A tyrosine set in a helix, with a leucine beside it and acidic residues close by, marks one face of the target, a bacterial addiction module antidote protein. The binder is a nanobody (VHH) with three binding loops, CDR1, CDR2 and CDR3.

Target sequence: MSTEFTDYDTSEYLENEQDIIAYLNAIAEYDDPALMQAALGNVAKARGMTQIAKDAGVGRESLYKSLSKDGNPSFQTIAKVIHALGGRLTIQAA

Starting nanobody: EVQLVESGGGLVQPGGSLRLSCAASGFTYIVIADSWVRQAPGKGLEWIGRIGINGSTNYNPSLESLVTISRDNSKNTLYLQMNSLRAEDTATYYCARFGLDRDNGGYGVEMYWGQGTTVTVSS

A model of the two together, with the target as the first chain:
Amino acid sequence: MSTEFTDYDTSEYLENEQDIIAYLNAIAEYDDPALMQAALGNVAKARGMTQIAKDAGVGRESLYKSLSKDGNPSFQTIAKVIHALGGRLTIQAA
Amino acid sequence: EVQLVESGGGLVQPGGSLRLSCAASGFTYIVIADSWVRQAPGKGLEWIGRIGINGSTNYNPSLESLVTISRDNSKNTLYLQMNSLRAEDTATYYCARFGLDRDNGGYGVEMYWGQGTTVTVSS
Repeated sequence: MSTEFTDYDTSEYLENEQDIIAYLNAIAEYDDPALMQAALGNVAKARGMTQIAKDAGVGRESLYKSLSKDGNPSFQTIAKVIHALGGRLTIQAA
Repeated sequence: EVQLVESGGGLVQPGGSLRLSCAASGFTYIVIADSWVRQAPGKGLEWIGRIGINGSTNYNPSLESLVTISRDNSKNTLYLQMNSLRAEDTATYYCARFGLDRDNGGYGVEMYWGQGTTVTVSS
């Protein structure tokens, strides 16, 4: 297997806001908070944790830990990250 | 285990067309995007295009007029239609899938690669 594949497209599928928002909305349909936390972590990692933390106005280490598998992000953190990604929260009836 | 198997490669004359298939099997919890990539002999990888979770497509601008990517979710199969083929399109063509690994609780975007199918354009 070529090692050139490992870094080739890691960030390209999540580079633009439209793809990011589509991904997050698709994940939201599962109605699973843990899965949404994971999705936000994946996006932040793909875009760069430092840049997302800066745009959201939170510490980089704090953001990394809060979005990890064992993290417990506050609602304010979630809202700031979503806004930094170009999205907004909406409520849809079940 | 996720497996991607390309097919449809072979020898084709210049000016011809070819449709490659990429059959996916195994369990990917959520498919985020599927891509086609090629590698000409002795060259680096060249990205052809991508189809995203909602069906939107993005192409390498230099190839955009020559290729079309589609996906049949009922068959879990990705397609690459290529037209007006030239000798410089001779390459091994790979499909790749970006998905969430079920064993990791949705953390980490995993990329899965096929073994490749060889297209030779020669008169």

Numbering runs sequentially along each chain and follows no antibody scheme. Every structure here, and every verdict on whether binding rises, falls or holds, is computed rather than measured. Swaps are always in the binder, and each variant is compared with the parent sequence, meaning the best design so far.

Problem 1. If the binder carried Asn104Ile+Tyr107Phe+Gly108Asn, would its predicted binding get stronger?

Solution. No, it is predicted to weaken. These CDR3 swaps replace an amide with a hydrocarbon, remove a ring hydroxyl and add a side chain to a flexible glycine. Neither the starting design nor this variant can be placed reliably on the target, so contacts cannot explain the decline.

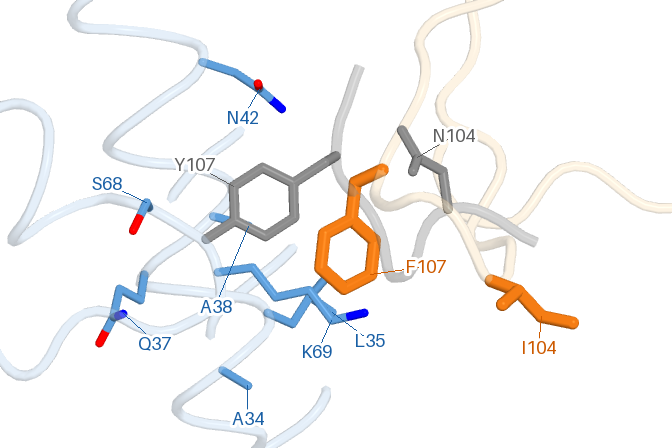
Tyr107Phe and Asn104Ile are shown with old side chains in gray, new ones in orange and target residues, including Ala38, Asn42 and Lys69, in blue. Here and below, any dashes link polar atoms that lie close in one sampled model; the discussion ignores those that don't recur across predictions.

Problem 2. If you tried Gly52Arg, what outcome for binding would you anticipate?

Solution. Essentially no change is predicted. A positive charge in CDR2 might suit this acidic target, but the binder's placement remains uncertain, and no partner can be assigned to the arginine. The swap is not kept.

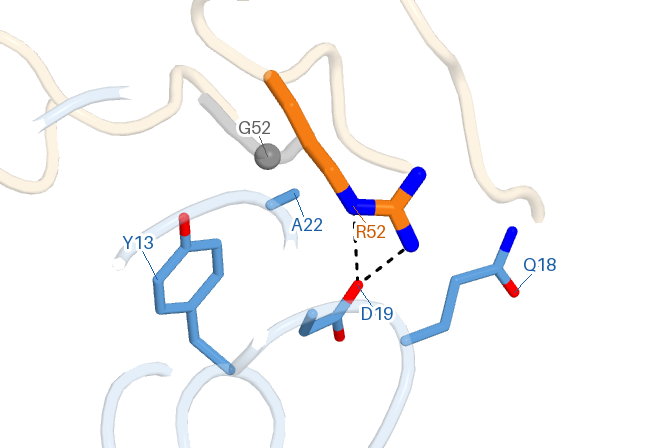
Gly52Arg is shown with target Tyr13, Gln18, Asp19 and Ala22.

Problem 3. Might the Tyr107Gln variant be expected to bind more poorly?

Solution. Yes, poorer binding is expected. Glutamine can still form hydrogen bonds from CDR3 but lacks the broad ring. That loss may matter, though there is no dependable structure to confirm it.

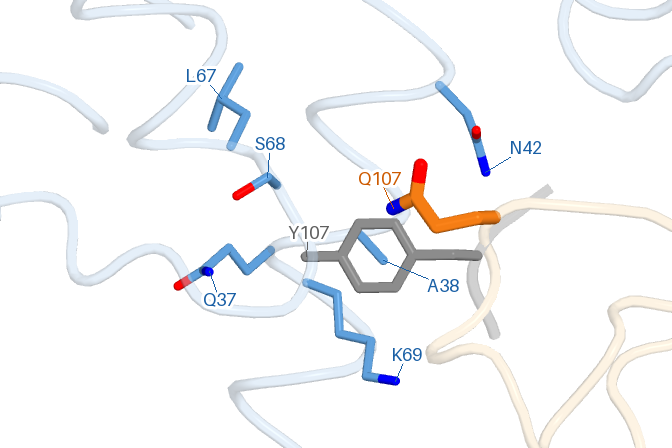
Tyr107Gln is shown with target Asn42, Leu67, Ser68 and Lys69.

Problem 4. Should I expect Tyr29Glu+Arg50Lys+Tyr107Pro to boost binding?

Solution. No, expect a decline. CDR1 gains an acid, CDR2 trades one positive side chain for another, and proline constrains the CDR3 backbone. With all three loops altered and the docking unresolved, no single swap can be blamed.

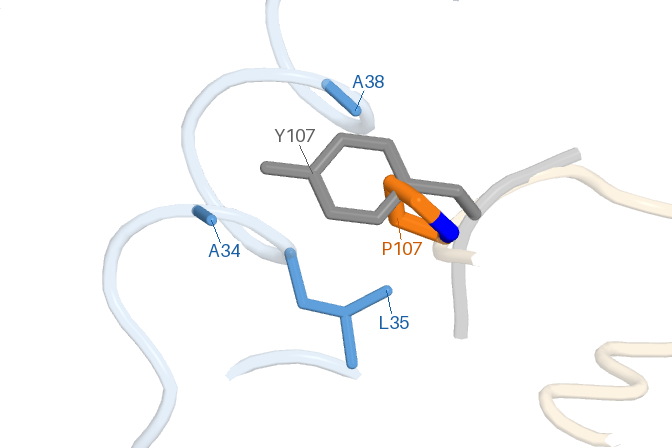
Tyr107Pro is shown near target Ala34, Leu35 and Ala38, with the old binder laid onto the new pose.

Problem 5. In deciding what to keep, should we expect Tyr107Leu to bind worse than the parent sequence?

Solution. Yes, it is predicted to bind worse. Leucine supplies nonpolar bulk without a ring or hydroxyl, which suggests that greasiness alone is not enough here. The contacts remain too uncertain to read.

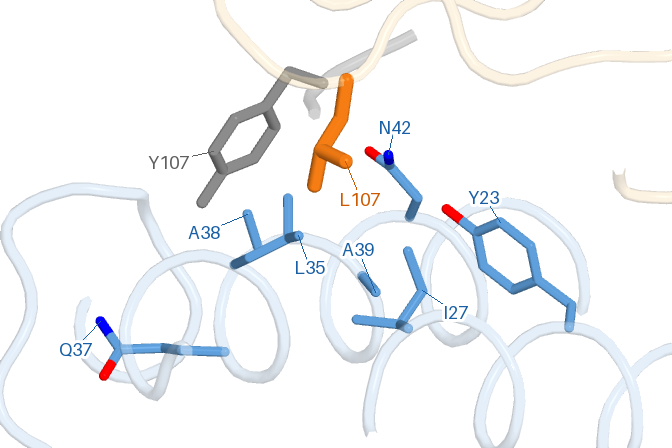
Tyr107Leu is shown with target Tyr23, Ile27, Leu35 and Ala38.

Problem 6. Does the Tyr107Glu variant hold on to the target more tightly?

Solution. Seemingly not; its predicted grip loosens. A negative charge may be unwelcome on an acidic target, but neutral replacements also lose, so the missing tyrosine is the simpler inference.

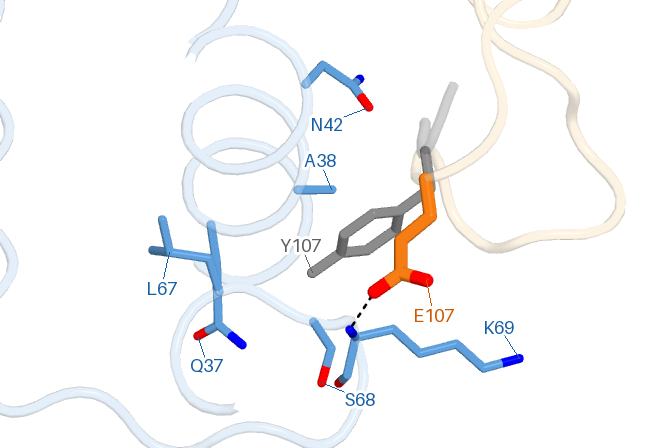
Tyr107Glu is shown with target Gln37, Ala38, Asn42 and Lys69.

Problem 7. If the binder carried Tyr107Met, would its binding get stronger?

Solution. No, the computed binding weakens. Methionine is flexible enough to fit many nonpolar surfaces, yet it apparently cannot stand in for tyrosine. No trustworthy arrangement emerges to show why, and the starting design remains the parent sequence.

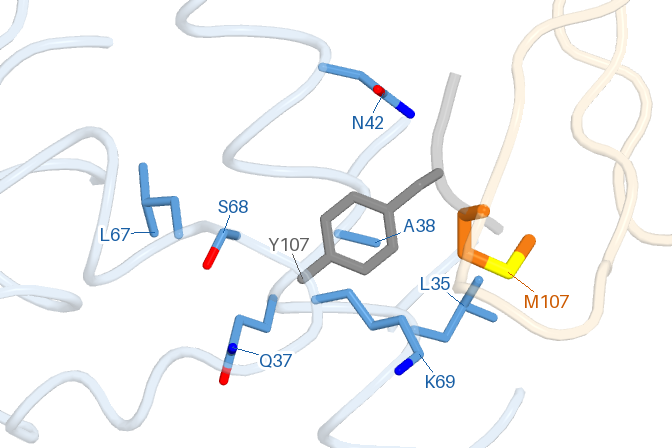
Tyr107Met is shown with target Leu35, Ala38, Leu67 and Lys69.

Problem 8. What outcome would you anticipate from Val109Phe+Met111Glu?

Solution. An improvement is predicted, and this variant becomes the parent sequence. The binder now takes a credible position, with its CDR3 Phe109 resting against target Leu14 and Asn42. Binder Glu111 lies near target Asp9, a pairing of like charges that would ordinarily repel. The ring, which reaches farther than valine, is thus the likelier source of the gain, although the swaps are not tested separately.

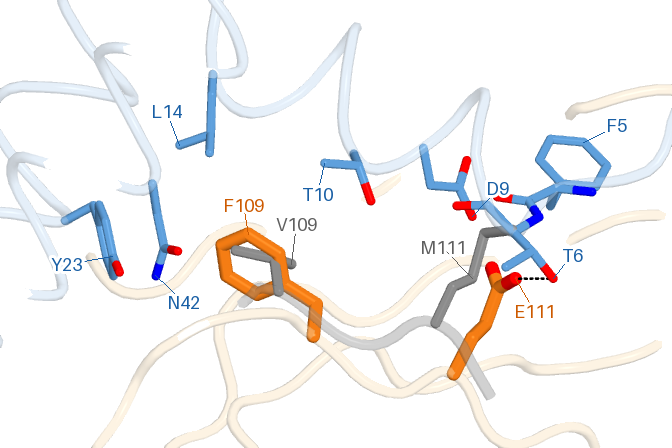
Val109Phe+Met111Glu is shown with target Asp9, Thr10, Leu14, Tyr23 and Asn42.

Problem 9. On this parent sequence, might Tyr107Leu be expected to bind more poorly?

Solution. Yes, much poorer binding is expected. Binder Tyr107 lies against target Ala38, Leu67, Ser68 and Lys69, and hydrogen-bonds to the backbone from Leu67 to Lys69. With leucine, the binder loses its defined placement. A rigid ring holding a hydroxyl against the target backbone seems to be what this spot needs, which fits the earlier losses at this position.

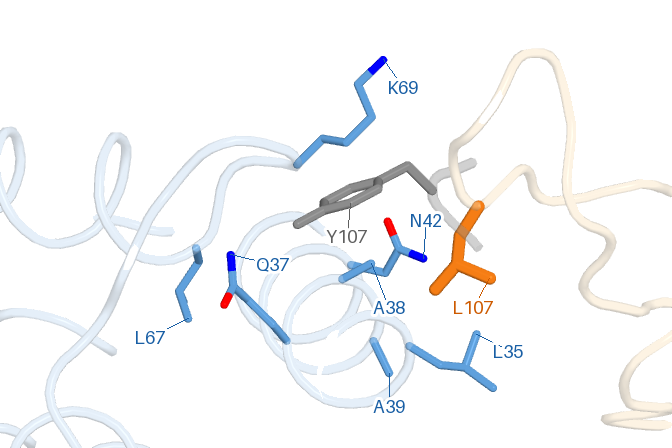
Tyr107Leu is shown with target Ala38, Asn42, Leu67 and Lys69.

Problem 10. Should I expect Ala33Gly to boost binding?

Solution. Yes, a boost is predicted, and the swap is carried forward. In CDR1, Ala33 presses on target Tyr13, whereas glycine only grazes it. The binder shifts, bringing its Ile30 onto target Ala26, its Phe98 onto target Tyr8 and its Leu100 onto target Tyr30. Removing a methyl group plausibly lets the loops seat better, giving up a local contact for broader packing.

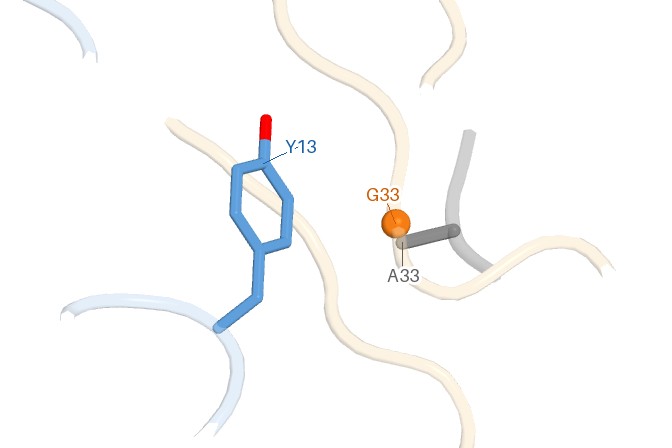
Ala33Gly is shown beside target Tyr13.

Problem 11. As we choose among designs, should Arg50Lys+Arg102Lys+Gly105Phe bind worse than the parent sequence?

Solution. Yes, the prediction is worse. Binder Lys50 still touches target Tyr13 and bonds to the Glu12 backbone, but its salt bridge goes to target Glu15 where arginine's went to Glu12. In CDR3, Lys102 loses arginine's contact with target Tyr30, while Phe105 meets target Lys69 where glycine only brushed Ala34, Leu35 and Ala38.

Elsewhere, packing grows around target Leu14 and Tyr23, but binder Phe98 leaves target Tyr8 and binder Leu100 leaves target Tyr30 and Leu35. The CDR3 losses may outweigh the gains.

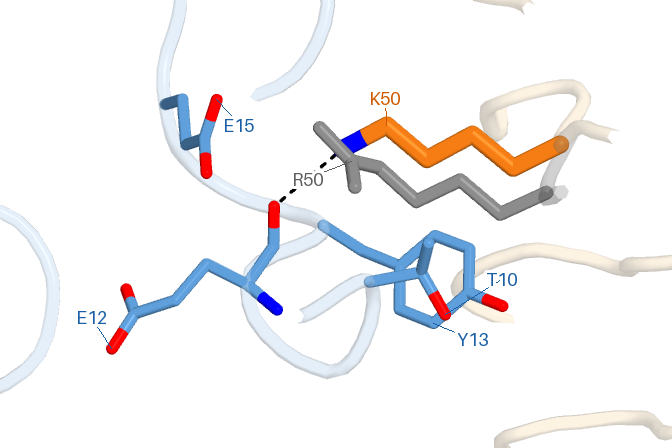
Arg50Lys is shown with target Thr10, Glu12, Tyr13 and Glu15.

Problem 12. Does Ile30Lys+Ile53Tyr+Gly106Met hold on to the target more tightly?

Solution. Seemingly not; its modelled grip loosens greatly. In the parent sequence, Ile30 covers target Ala26, Ile27 and Tyr30, CDR2 Ile53 sits on target Ala22, and the Gly106 backbone hydrogen-bonds to target Asn42. The variant has no reliable docking. A charge on a nonpolar patch, crowding by a large ring or a less pliable CDR3 could each be responsible.

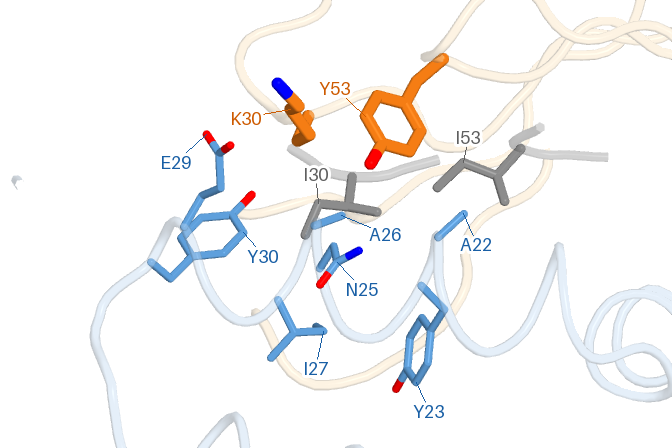
Ile30Lys and Ile53Tyr are shown with target Ala22, Ala26, Ile27 and Tyr30.

Problem 13. If the binder carried Ile30Val, would its binding get stronger?

Solution. Yes, it is predicted to strengthen, and valine joins the parent sequence. It keeps the contacts with target Ala26, Ile27 and Tyr30 and adds Tyr23. Binder Tyr29 also reaches target Tyr30, and binder Asn54 reaches target Gln18. A smaller side chain that is still nonpolar probably fits this helix face more closely.

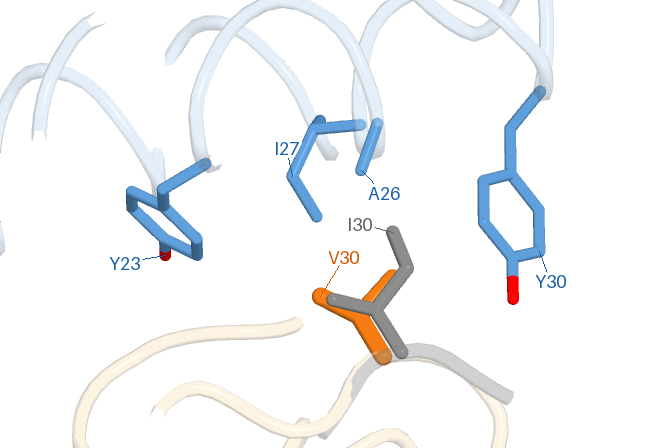
Ile30Val is shown with target Tyr23, Ala26, Ile27 and Tyr30.

Problem 14. If you tried Ser56Gly+Phe109Gln, what would you anticipate?

Solution. A large decline is predicted, and the binder's position becomes uncertain. Glycine removes the hydroxyl of CDR2 Ser56, which hydrogen-bonds to target Asn16 and Asp19. Glutamine puts a polar amide where Phe109 nestles among target Thr10, Leu14, Tyr23 and Asn42. Either loss could be costly, and this variant cannot separate them.

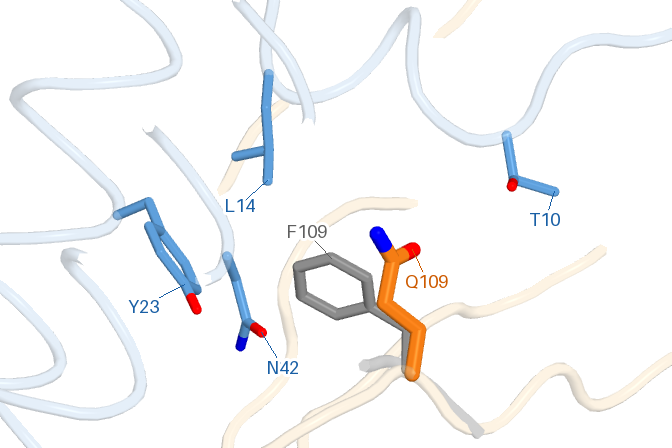
Phe109Gln is shown with target Thr10, Leu14, Tyr23 and Asn42.

Problem 15. Might Asn54Ser+Phe98Leu+Tyr112Phe be expected to bind more poorly?

Solution. No; predicted binding is similar, and the parent sequence stays. In CDR2, Ser54 gives up target Ala22 but keeps the backbone hydrogen bond to target Asp19 and adds one from its side chain. In CDR3, Leu98 retains target Tyr13 while losing Tyr8 and Thr10, and position 112 makes no lasting contact either way. Binder Ile32 gains target Leu14, while binder Val30 loses target Ala26 and Ile27. Gains and losses may roughly cancel.

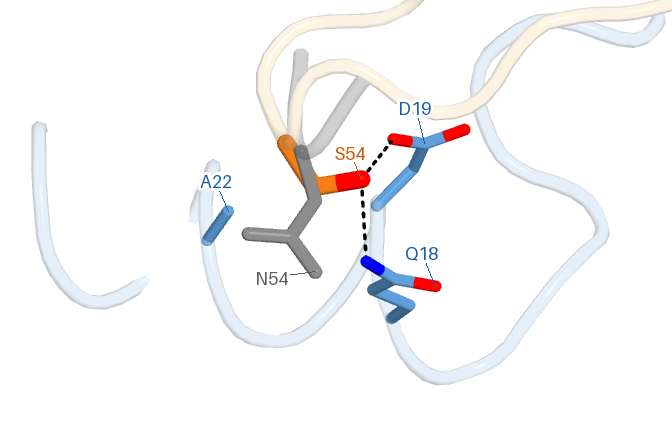
Asn54Ser is shown with target Gln18, Asp19 and Ala22.

Problem 16. Should I expect Phe98Leu alone to boost binding?

Solution. No, expect a decline. Leucine touches target Thr10 and Tyr13 but misses Tyr8, which the ring reaches. Binder Glu111 picks up that tyrosine, while binder Arg50 loses a salt bridge to target Glu15. An aromatic ring seems better suited here, and the accompanying swaps in the previous variant may have offset its removal.

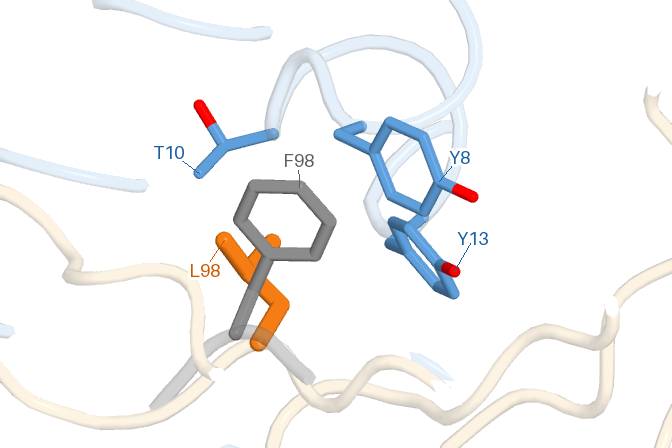
Phe98Leu is shown with target Tyr8, Thr10 and Tyr13.

Problem 17. In weighing what to keep, should we expect Gly52Arg+Asn54Ser+Gly99Ala to bind worse than the parent sequence?

Solution. No, it is predicted to bind better, and all three swaps are kept. Where Gly52 only skims target Tyr13 and Asp19, arginine lies against both, hydrogen-bonds to the target's Glu12 backbone and forms a salt bridge with its Glu15. Binder Ser54 again adds a hydrogen bond to target Asp19, while CDR3 position 99 has no persistent contact before or after.

Binder Thr28 gains a backbone bond to target Tyr30, and binder Leu100 meets target Ile27. In exchange, binder Tyr29, Asp34 and Arg50 lose links to target Tyr30, Tyr13 and Glu15, respectively. The CDR2 bonds are a plausible cause of the gain, though no swap is isolated. Gly52Arg is neutral in the starting design, so any benefit may require an already seated binder.

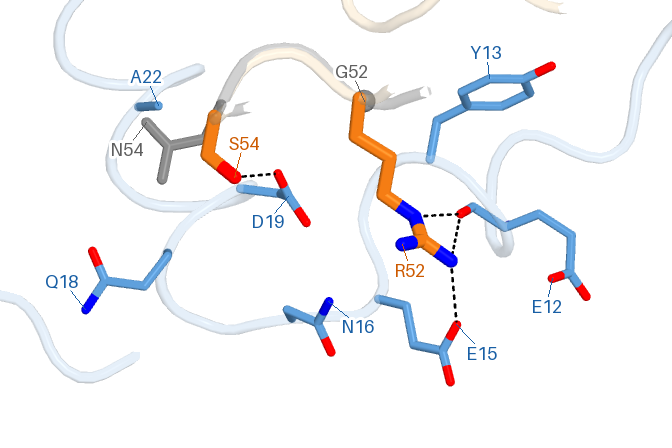
Asn54Ser and Gly52Arg are shown with target Glu12, Tyr13, Glu15 and Asp19.

Problem 18. Does the Phe98Tyr variant hold on more tightly?

Solution. Seemingly not; its predicted grip stays similar, so phenylalanine remains. The ring stays on target Tyr13 and trades target Asp7 for Phe5. Binder Arg52 gains a salt bridge to target Asp19, while binder Ile32, Arg102 and Asn104 lose contacts with target Thr10, Leu35 and Lys69, respectively. The hydroxyl appears tolerated, with no net benefit.

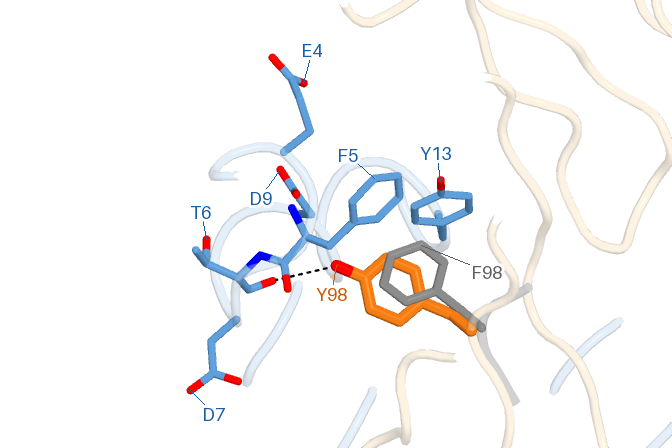
Phe98Tyr is shown with target Phe5, Asp7 and Tyr13.

Problem 19. If the binder carried Arg50Lys+Ile53Val, would its binding get stronger?

Solution. No, it is predicted to weaken greatly. Binder Lys50 keeps the salt bridge to target Glu12 and the contact with Tyr13, while the shorter Val53 holds target Ala22 and Tyr23 but loses Asp19. Binder Ser54 loses its backbone bond to target Asp19, and binder Ile32 and Arg102 leave target Thr10 and Tyr30. Other links form to target Phe5, Asp19 and Tyr30, however, so the contacts do not fully explain so large a drop.

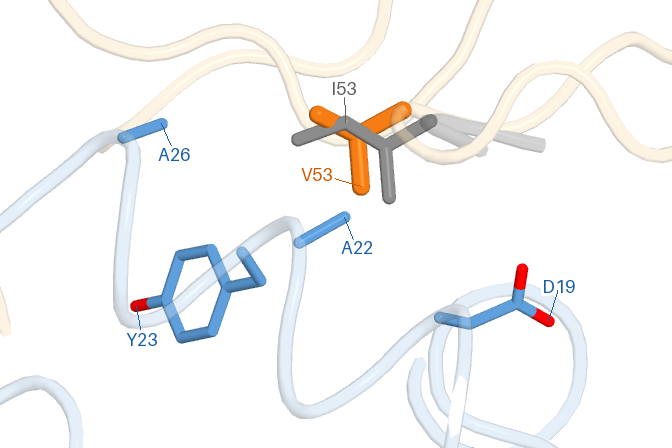
Ile53Val is shown with target Asp19, Ala22, Tyr23 and Ala26.

The best design overall comes from Problem 17 and carries Ile30Val+Ala33Gly+Gly52Arg+Asn54Ser+Gly99Ala+Val109Phe+Met111Glu. It is predicted to bind far better than the start, with moderate confidence in the modelled interface.

Final sequence: EVQLVESGGGLVQPGGSLRLSCAASGFTYVVIGDSWVRQAPGKGLEWIGRIRISGSTNYNPSLESLVTISRDNSKNTLYLQMNSLRAEDTATYYCARFALDRDNGGYGFEEYWGQGTTVTVSS

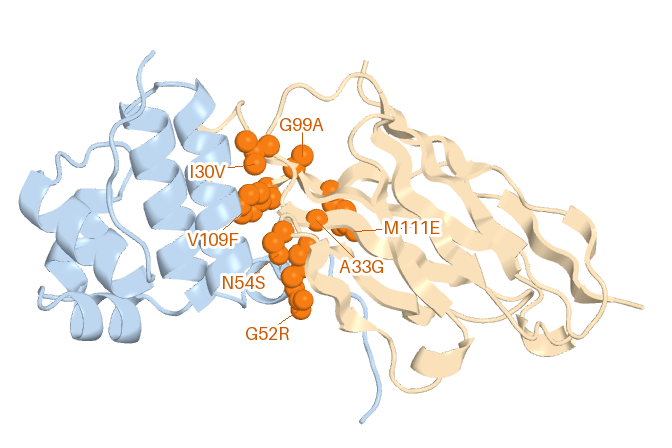
The whole final complex is shown with the target in pale blue, the binder in pale orange and side chains that differ from the start as orange spheres.

Against this target, the predictions favor aromatic rings in CDR3: tyrosine at 107 to bond with the target backbone from Leu67 to Lys69, phenylalanine at 109 against target Leu14 and Tyr23, and phenylalanine or tyrosine at 98 beside target Tyr13. Binder glycines 106 and 108 offer their backbones to target Asn42. In CDR1, small residues are favored, with valine at 30 on the nonpolar helix face and glycine at 33 leaving room for target Tyr13. In CDR2, the favored design meets target Glu12 and Glu15 with arginines 50 and 52, bonds to target Asp19 through serines 54 and 56, and covers target Ala22 and Tyr23 with Ile53.

The predictions argue most directly against replacing binder Tyr107 or reducing Phe98 to leucine. Lysine at 30 or 50, resizing Ile53, and removing Ser56 or Phe109 also look best avoided, though those warnings rest on swaps made in combination.